# Designing a nanobody against AlkB

A tryptophan on a β-strand is the landmark of this site on AlkB, an alpha-ketoglutarate-dependent dioxygenase from Actinomycetota. Around it lie leucines, acidic side chains from a helix and arginines from loops. The binder is a nanobody (VHH) of 121 residues. Every structure and outcome here is a computed prediction, with no measurement of affinity behind it.

Target sequence: MLAAQGSLLDSATEPTYDPAFGAATRTDLGRGAWLEVVPGWLAGAETLLDRVLEAAPWAAHERWMYDKVVAEPRLSTRGWSDPPDPVLGMAAVLGRRYELDLSAVSANLYRDGRDSVAWHGDTAGRRVATTVVAILVLGAPRRFLLRPRGGGLAHKMTPAHGDLLVMGGTCQRTWEHAVPKCAAAGVRVALMFREPGVF

Starting nanobody: QVQLQESGGGLEQPGGSLRLSCATSGVLSRFLFVGWYRQAPGKQRELVATFLNGKQPIYADFVEGRFTISRDNAKNTVYLQMNGLRPEDTAVYYCHAMKRTSRPFGVVNYWGQGTQVTVSS

Folding the sequences together gives this model.
Amino acid sequence: MLAAQGSLLDSATEPTYDPAFGAATRTDLGRGAWLEVVPGWLAGAETLLDRVLEAAPWAAHERWMYDKVVAEPRLSTRGWSDPPDPVLGMAAVLGRRYELDLSAVSANLYRDGRDSVAWHGDTAGRRVATTVVAILVLGAPRRFLLRPRGGGLAHKMTPAHGDLLVMGGTCQRTWEHAVPKCAAAGVRVALMFREPGVF
Amino acid sequence: QVQLQESGGGLEQPGGSLRLSCATSGVLSRFLFVGWYRQAPGKQRELVATFLNGKQPIYADFVEGRFTISRDNAKNTVYLQMNGLRPEDTAVYYCHAMKRTSRPFGVVNYWGQGTQVTVSS
Repeated sequence: MLAAQGSLLDSATEPTYDPAFGAATRTDLGRGAWLEVVPGWLAGAETLLDRVLEAAPWAAHERWMYDKVVAEPRLSTRGWSDPPDPVLGMAAVLGRRYELDLSAVSANLYRDGRDSVAWHGDTAGRRVATTVVAILVLGAPRRFLLRPRGGGLAHKMTPAHGDLLVMGGTCQRTWEHAVPKCAAAGVRVALMFREPGVF
Repeated sequence: QVQLQESGGGLEQPGGSLRLSCATSGVLSRFLFVGWYRQAPGKQRELVATFLNGKQPIYADFVEGRFTISRDNAKNTVYLQMNGLRPEDTAVYYCHAMKRTSRPFGVVNYWGQGTQVTVSS
């Protein structure tokens, strides 16, 4: 009796994801861009957060900003070819749903509220007409902002631990996204799935 | 409640070396991050090097292989070996640690008082 209960507790933490995308809601953003949100797509997200924190090849990058070099206020993966289970299985399921190879896996780590990313589109948007960027949120919820290039009201959302956010169509070319600083936040990872060789 | 004490700063010539030490009152393996930041006059504080979960070190790009972070778990001390020093390395160097709290995903940051490193131009 006691041994069986211990085994059940251990097995309850394995990450699982919904291959049917049953909770998906798609929004047409306009300009050929779309957004799909799948709340609770991942169960067992705490276990995956710990695996990604441990396994990812985190680096502290610099970027050119106006007239100076500054440190990026977040950590990012560099050369990640062997992500932990079940990340490659997730990439395969995402690839089937969005009909693209989404096996380029990377991650960003927001250590606390001082980490952020300014308004941008992923660089792929300059070289291809359309693409997909899927983001699995692990850890502390952070504000995610999405605005059209050239002006307009931002969409504001706060994806939770285990939520999936997918930007598609022309989104990386016609829209920008940001994760702003905040006064207090816990650790958050954005696990990203993109087309190989495009980013 | 975690105390961090830096030592080893000073004045050096370009191309020279310094070794910084940070004694911690906590167990090194219990920190999510433990390592070094720096702040030059008029600039924002920036990561130099850190350990994540007591494992492989993470370095800022500007380090370019010149600095090495290391640790002594028995002494709960983290070190920064700084070689090939340049005038742009002039800054206050801070020991930093971060622990996860009991709140979901919560963290707390700890900072030392800093040690001045000056590289003559």

Residues are numbered sequentially along each chain, not by an antibody scheme. In the starting model, the nanobody's L52 and I58 rest against target W58, while its F33, Y37 and M98 gather around target R111. Its CDR3 loop reaches toward target D50, D112 and V187.

Each design makes one change to the working design, the best so far, and is compared with it. A change is carried forward only if it improves the prediction.

## 1. Y to F at position 59

Changing Y to F at position 59, in CDR2, is predicted to be advantageous. The tyrosine only grazes target A60, and the phenylalanine, which lacks its hydroxyl, just brushes target A59 and A60. Such faint contacts do not explain the gain. F59 enters the working design.

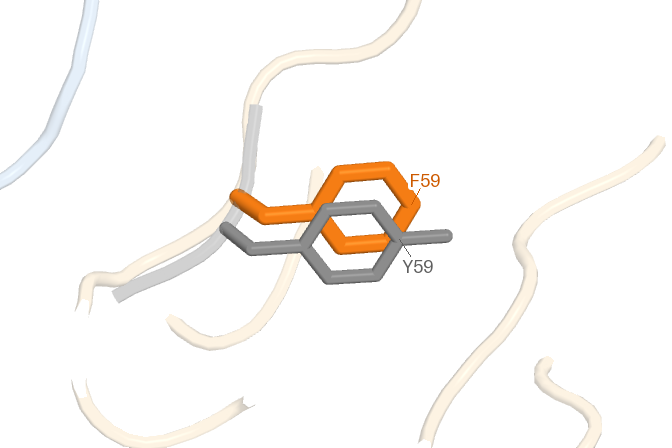
Y to F at position 59, with the old side chain in gray and the new one in orange; target residues, blue in the close-ups, are too distant to be drawn here. Throughout, dashed lines are the polar contacts of just the one model drawn; the description keeps to bonds found in a majority of the models.

## 2. R to Y at position 100

Replacing R with Y at position 100, in CDR3, is predicted to be tolerated, leaving the design about level. The arginine forms a salt bridge with target D50. The tyrosine hydrogen-bonds to that aspartate and lays its ring against target L53 and V187.

Elsewhere, nanobody R103 gains a salt bridge with target E46, and F105 meets target P141. However, nanobody D61 loses its hydrogen bonds to target A60 and H61 and approaches the like-charged target E62, while M98 leaves target R111. Gains and losses may simply cancel. The working design keeps R100.

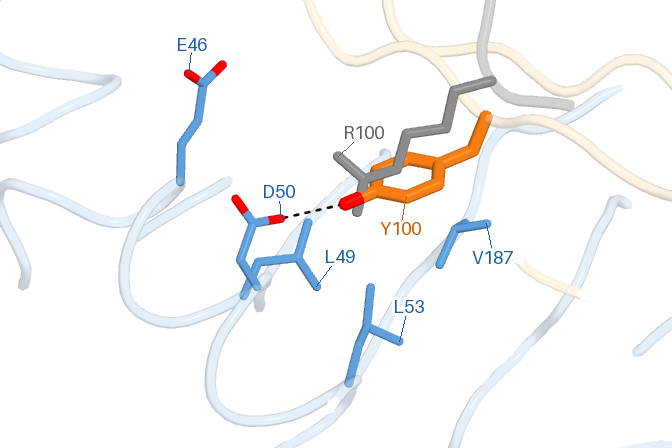
R to Y at position 100, with target E46, L49, D50, L53 and V187.

## 3. P to R at position 104

The change of P to R at position 104, in CDR3, is predicted to be advantageous. Proline has no lasting contact with the target, whereas arginine reaches the helix residue E46 on AlkB and forms a salt bridge. The neighboring nanobody F105 now leans against that glutamate too. A long, positive side chain plausibly suits this acidic spot and helps seat the loop. R104 joins F59 in the working design.

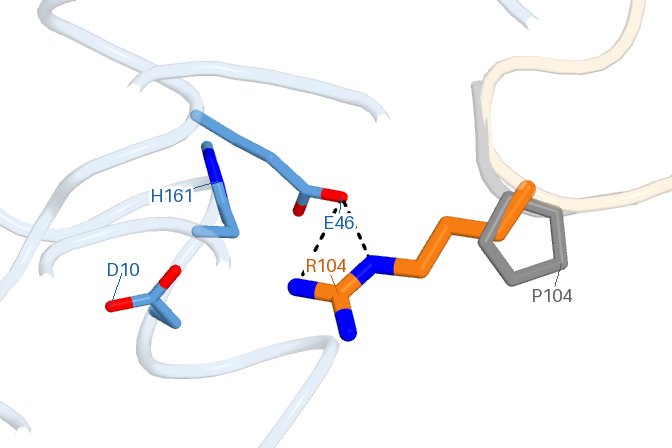
P to R at position 104, with target D10, E46 and H161.

## 4. M to R at position 98

Going from M to R at position 98, in CDR3, is predicted to be severely damaging. The methionine lies against target R111 and D112. With arginine, the complex has no reliably modelled arrangement, so no new contacts can be described. A positive charge beside target R111 may be unwelcome despite the nearby aspartate, but the cause is uncertain. M98 stays.

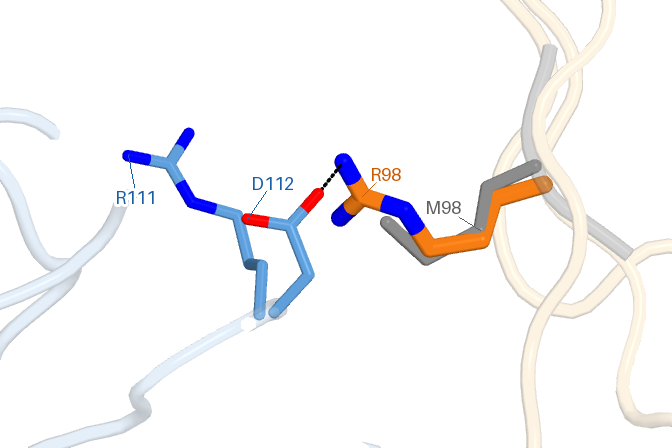
M to R at position 98, with target R111 and D112.

## 5. N to F at position 109

A design with N to F at position 109, in CDR3, is predicted to be highly damaging. The asparagine hydrogen-bonds to target D112, while the phenylalanine can only press against it. A backbone hydrogen bond in the working design, between nanobody F59 and target A60, also disappears. Covering a carboxylate with a nonpolar ring while removing its partner is probably costly. N109 is retained.

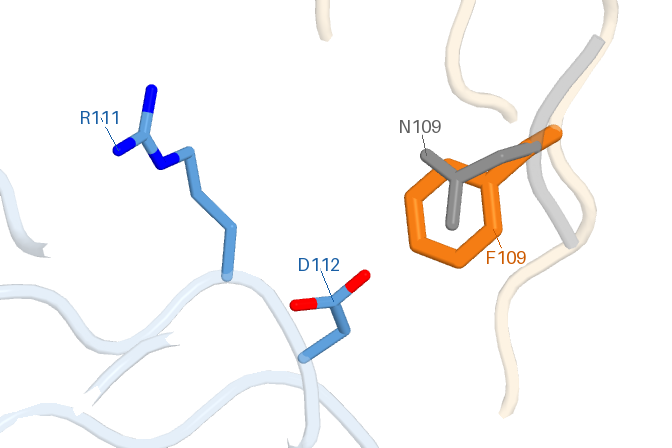
N to F at position 109, with target R111 and D112.

## 6. F to Y at position 105

Changing F to Y at position 105, in CDR3, is predicted to be strongly damaging. The phenylalanine nestles among target E46, L49, G139, A140 and H161, and its backbone hydrogen-bonds to that of target V187. Tyrosine keeps the backbone bond and the contacts with G139, A140 and H161, but loses E46 and L49 on the target's helix. The added hydroxyl may keep the ring from settling into this pocket. F105 remains.

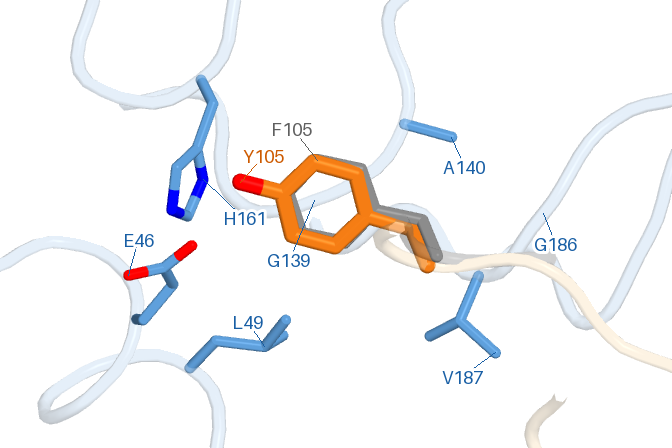
F to Y at position 105, with target E46, L49, G139, A140, H161 and V187.

## 7. I to M at position 58

The CDR2 change of I to M at position 58 is predicted to be very damaging. Isoleucine sits against target W58 and A59. Methionine keeps both and extends to target A60 and L75, yet the backbone bond between nanobody F59 and target A60 is lost. Branched isoleucine favors an extended backbone and may hold this segment in line with the target strand better than flexible methionine does. The working design keeps I58.

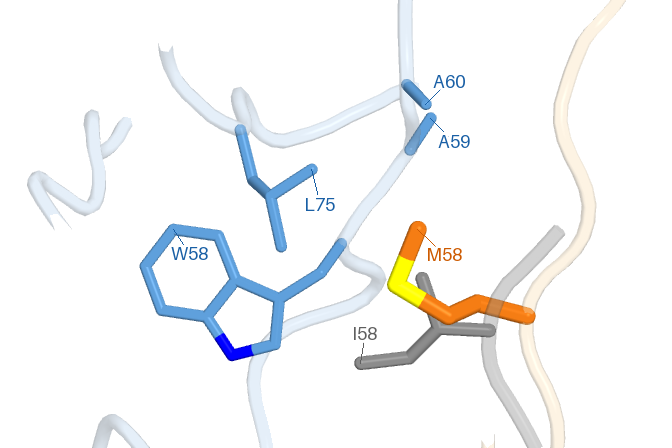
I to M at position 58, with target W58, A59, A60 and L75.

## 8. R to G at position 104

Replacing R with G at position 104 is predicted to be damaging. The salt bridge to target E46 gives way to a glancing contact with target S7. Nanobody R100 takes over the pairing with that glutamate, but F105 no longer touches it, and F59 loses its backbone bond to target A60. Both proline and glycine fare worse than arginine here, which suggests that the charged side chain matters more than merely removing the proline. R104 stays.

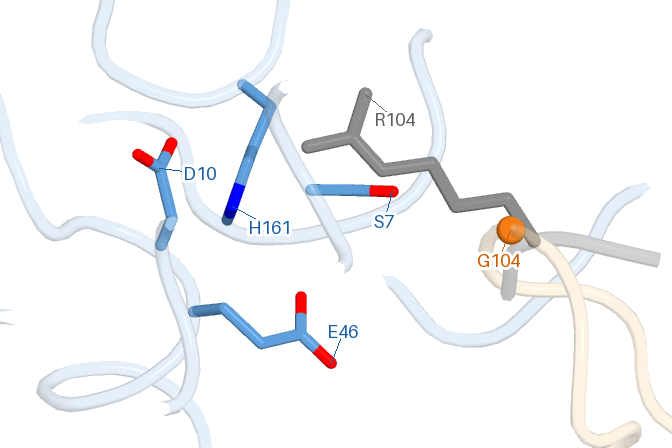
R to G at position 104, with target S7, D10, E46 and H161.

## 9. F to T at position 33

In CDR1, F to T at position 33 is predicted to be severely damaging. The phenylalanine spans target L75, L109 and R111, while the small threonine holds no steady contact. Nanobody I58 picks up target A60 and L75, but Y37 loses its hydrogen bond to target R111, and both F59 and D61 lose their backbone bonds to target A60. The ring appears to fill a space on which the surrounding contacts depend. F33 is kept.

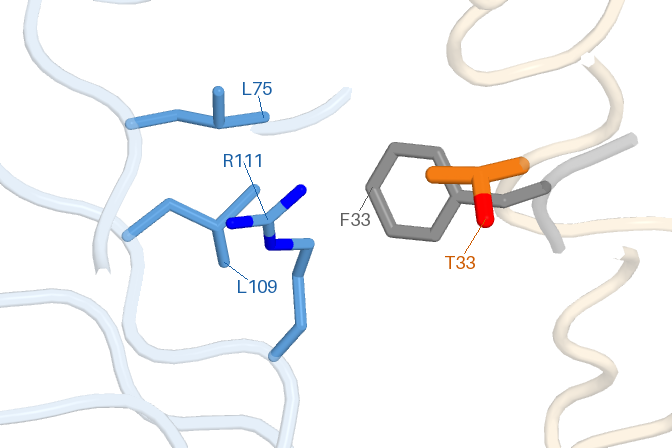
F to T at position 33, with target L75, L109 and R111.

## 10. F to M at position 105

Changing F to M at position 105 is also predicted to be heavily damaging. Methionine preserves the contacts with target G139, A140 and H161 and the backbone bond to target V187, which nanobody V107 now touches as well. Like tyrosine, it misses target E46 and L49. A flexible hydrophobic chain seems a poor substitute for a flat ring here, and the change is discarded.

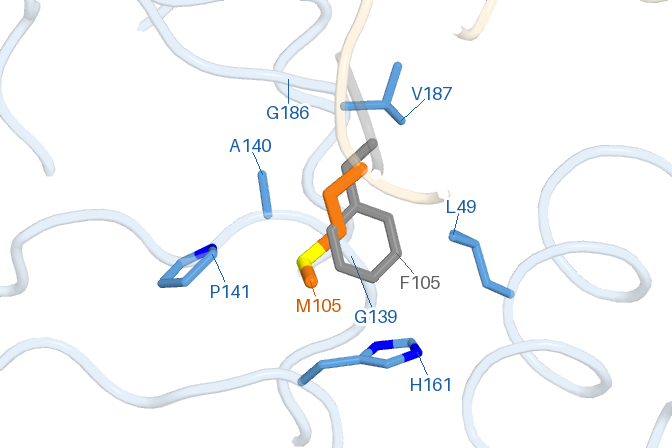
F to M at position 105, with target L49, G139, A140, H161 and V187.

## 11. F to Q at position 105

With F to Q at position 105, the change is predicted to be highly damaging. Glutamine hydrogen-bonds to target E46 and keeps target G139, A140 and the backbone bond to V187, but gives up L49 and H161. Nanobody R100 gains a salt bridge with target E46, and V107 meets target G186. The new polar interactions apparently cannot repay the loss of the ring's fit. F105 stays.

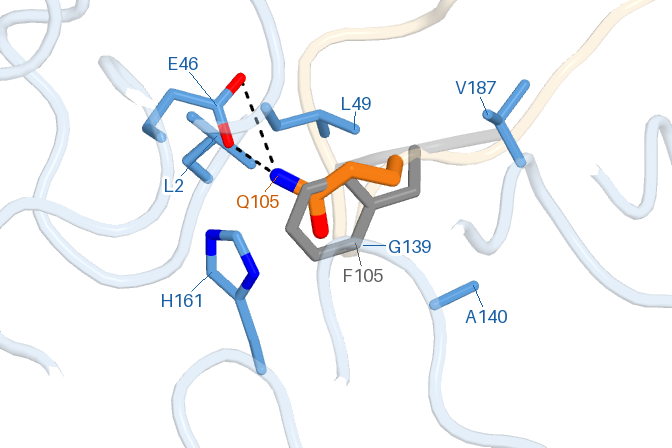
F to Q at position 105, with target E46, L49, G139, A140, H161 and V187.

## 12. L to M at position 52

The change of L to M at position 52, in CDR2, is predicted to be damaging. In the working design, this leucine touches target L53. Methionine adds target W58, but the backbone bond from nanobody F59 to target A60 goes missing. As at position 58, a wider reach brings no benefit, perhaps because it disturbs the pairing with the target strand. L52 is retained.

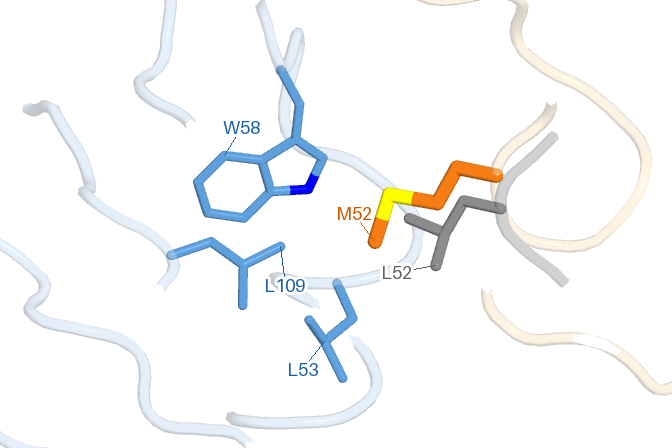
L to M at position 52, with target L53, W58 and L109.

## 13. F to Q at position 33

Changing F to Q at position 33 is predicted to be strongly damaging. Glutamine hydrogen-bonds to target R111 but abandons target L75 and L109, which nanobody L52 now contacts instead. As with threonine, nanobody Y37 loses its bond to target R111, and F59 and D61 lose theirs to target A60. A polar amide probably cannot replace the ring's cover over the leucines. F33 remains.

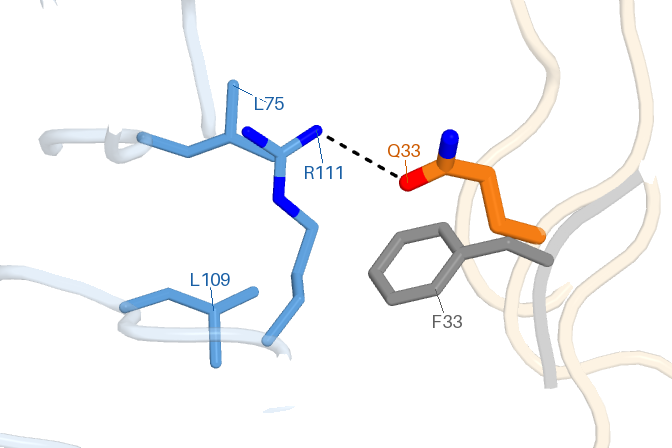
F to Q at position 33, with target L75, L109 and R111.

## 14. F to L at position 105

Going from F to L at position 105 is predicted to be very damaging. Leucine retains target G139, A140, H161 and the backbone bond to V187, but not E46 or L49. Nanobody R100 pairs with target E46 and V107 touches target G186, while F59 loses its bond to target A60. Every replacement so far loses target L49, suggesting that the pocket needs phenylalanine's shape as well as its nonpolar character. The working design is unchanged.

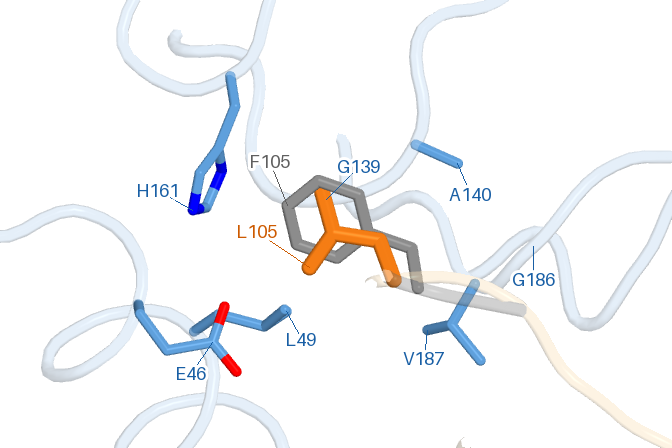
F to L at position 105, with target E46, L49, G139, A140, H161 and V187.

## 15. R to Y at position 100

Made now with R104 present, R to Y at position 100 is predicted to be advantageous. The salt bridge with target D50 is exchanged for ring contacts with target Q5 and V187, and nanobody Q56 gains a hydrogen bond to the backbone of target E54. The losses around nanobody D61 seen in design 2 do not recur.

The two backgrounds differ only at position 104. With R104 already engaging the acidic helix, position 100 may be freer to trade charge for surface contact. A change that makes no difference in one setting can therefore be worth revisiting. Y100 enters the working design.

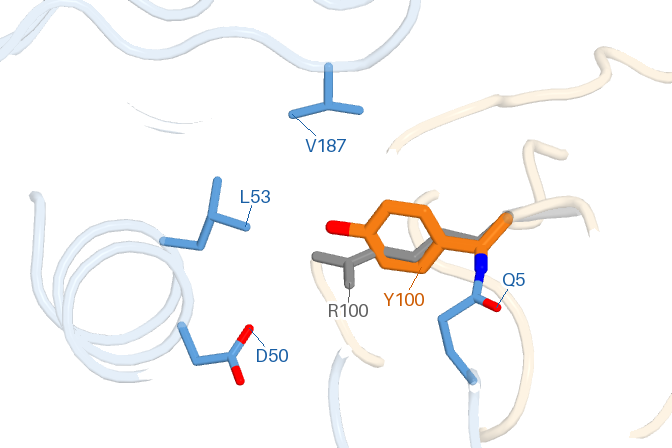
R to Y at position 100, with target Q5, D50, L53 and V187.

## 16. F to I at position 33

Replacing F with I at position 33 is predicted to be damaging. In the current working design, the ring touches target L75 and R111, and isoleucine keeps only R111. Nanobody L52 shifts from target L53 to W58 and L109, and K55 meets target E54. Nanobody L47 and F59 both lose their contacts with target A60. The penalty is milder than those of threonine and glutamine in the earlier background, suggesting that nonpolar bulk partly stands in for the ring. F33 stays.

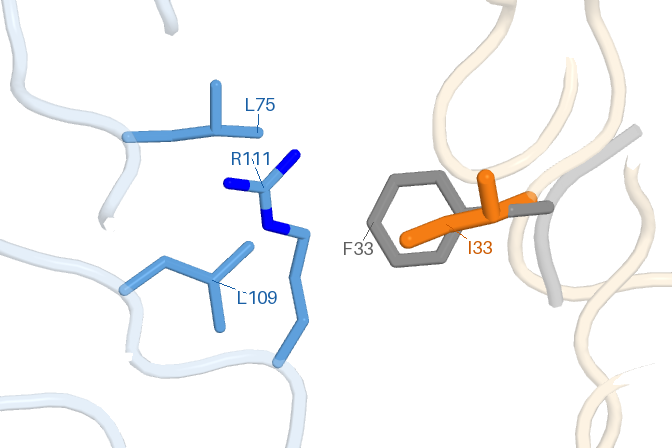
F to I at position 33, with target L75, L109 and R111.

## The final design

Design 15 is the best overall. It carries Y to F at position 59, P to R at position 104 and R to Y at position 100. It is predicted to be far better than the starting nanobody, and its interface is modelled with confidence.

Final sequence: QVQLQESGGGLEQPGGSLRLSCATSGVLSRFLFVGWYRQAPGKQRELVATFLNGKQPIFADFVEGRFTISRDNAKNTVYLQMNGLRPEDTAVYYCHAMKYTSRRFGVVNYWGQGTQVTVSS

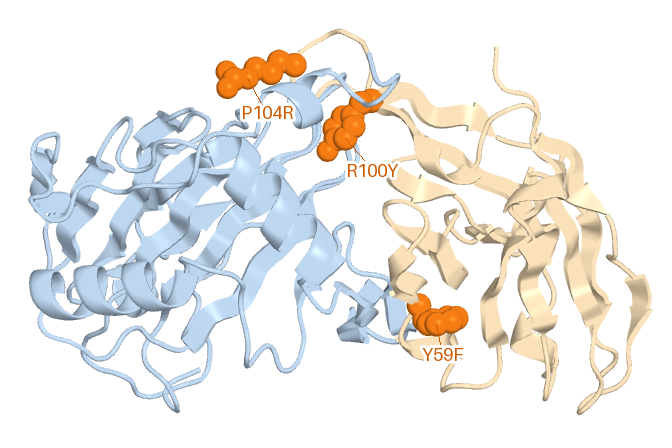
The whole final complex, with the target in pale blue, the nanobody in pale orange and the side chains that differ from the start as orange spheres.

## What this target wants from a binder

The predictions favor two phenylalanine anchors on the nanobody. F105 fills the pocket bounded by target E46, L49, G139, A140 and H161, where tyrosine, methionine, glutamine and leucine all fall far short. F33 covers target L75 and R111, and smaller or polar replacements are disfavored.

Along the target strand from W58 to H61, the models prefer nanobody L52, I58 and F59, with F59 and D61 bonded to the backbone of target A60. Many damaging changes lose the F59 bond, even from a distance, although some leave it intact. Methionine at position 52 or 58 is best avoided despite its extra contacts.

In CDR3, the predictions favor arginine at 104 facing target E46 and, once that is in place, tyrosine at 100 against target Q5 and V187. Beside target R111 and D112, they favor the neutral M98 and the hydrogen-bonding N109, and argue against arginine at 98 or phenylalanine at 109.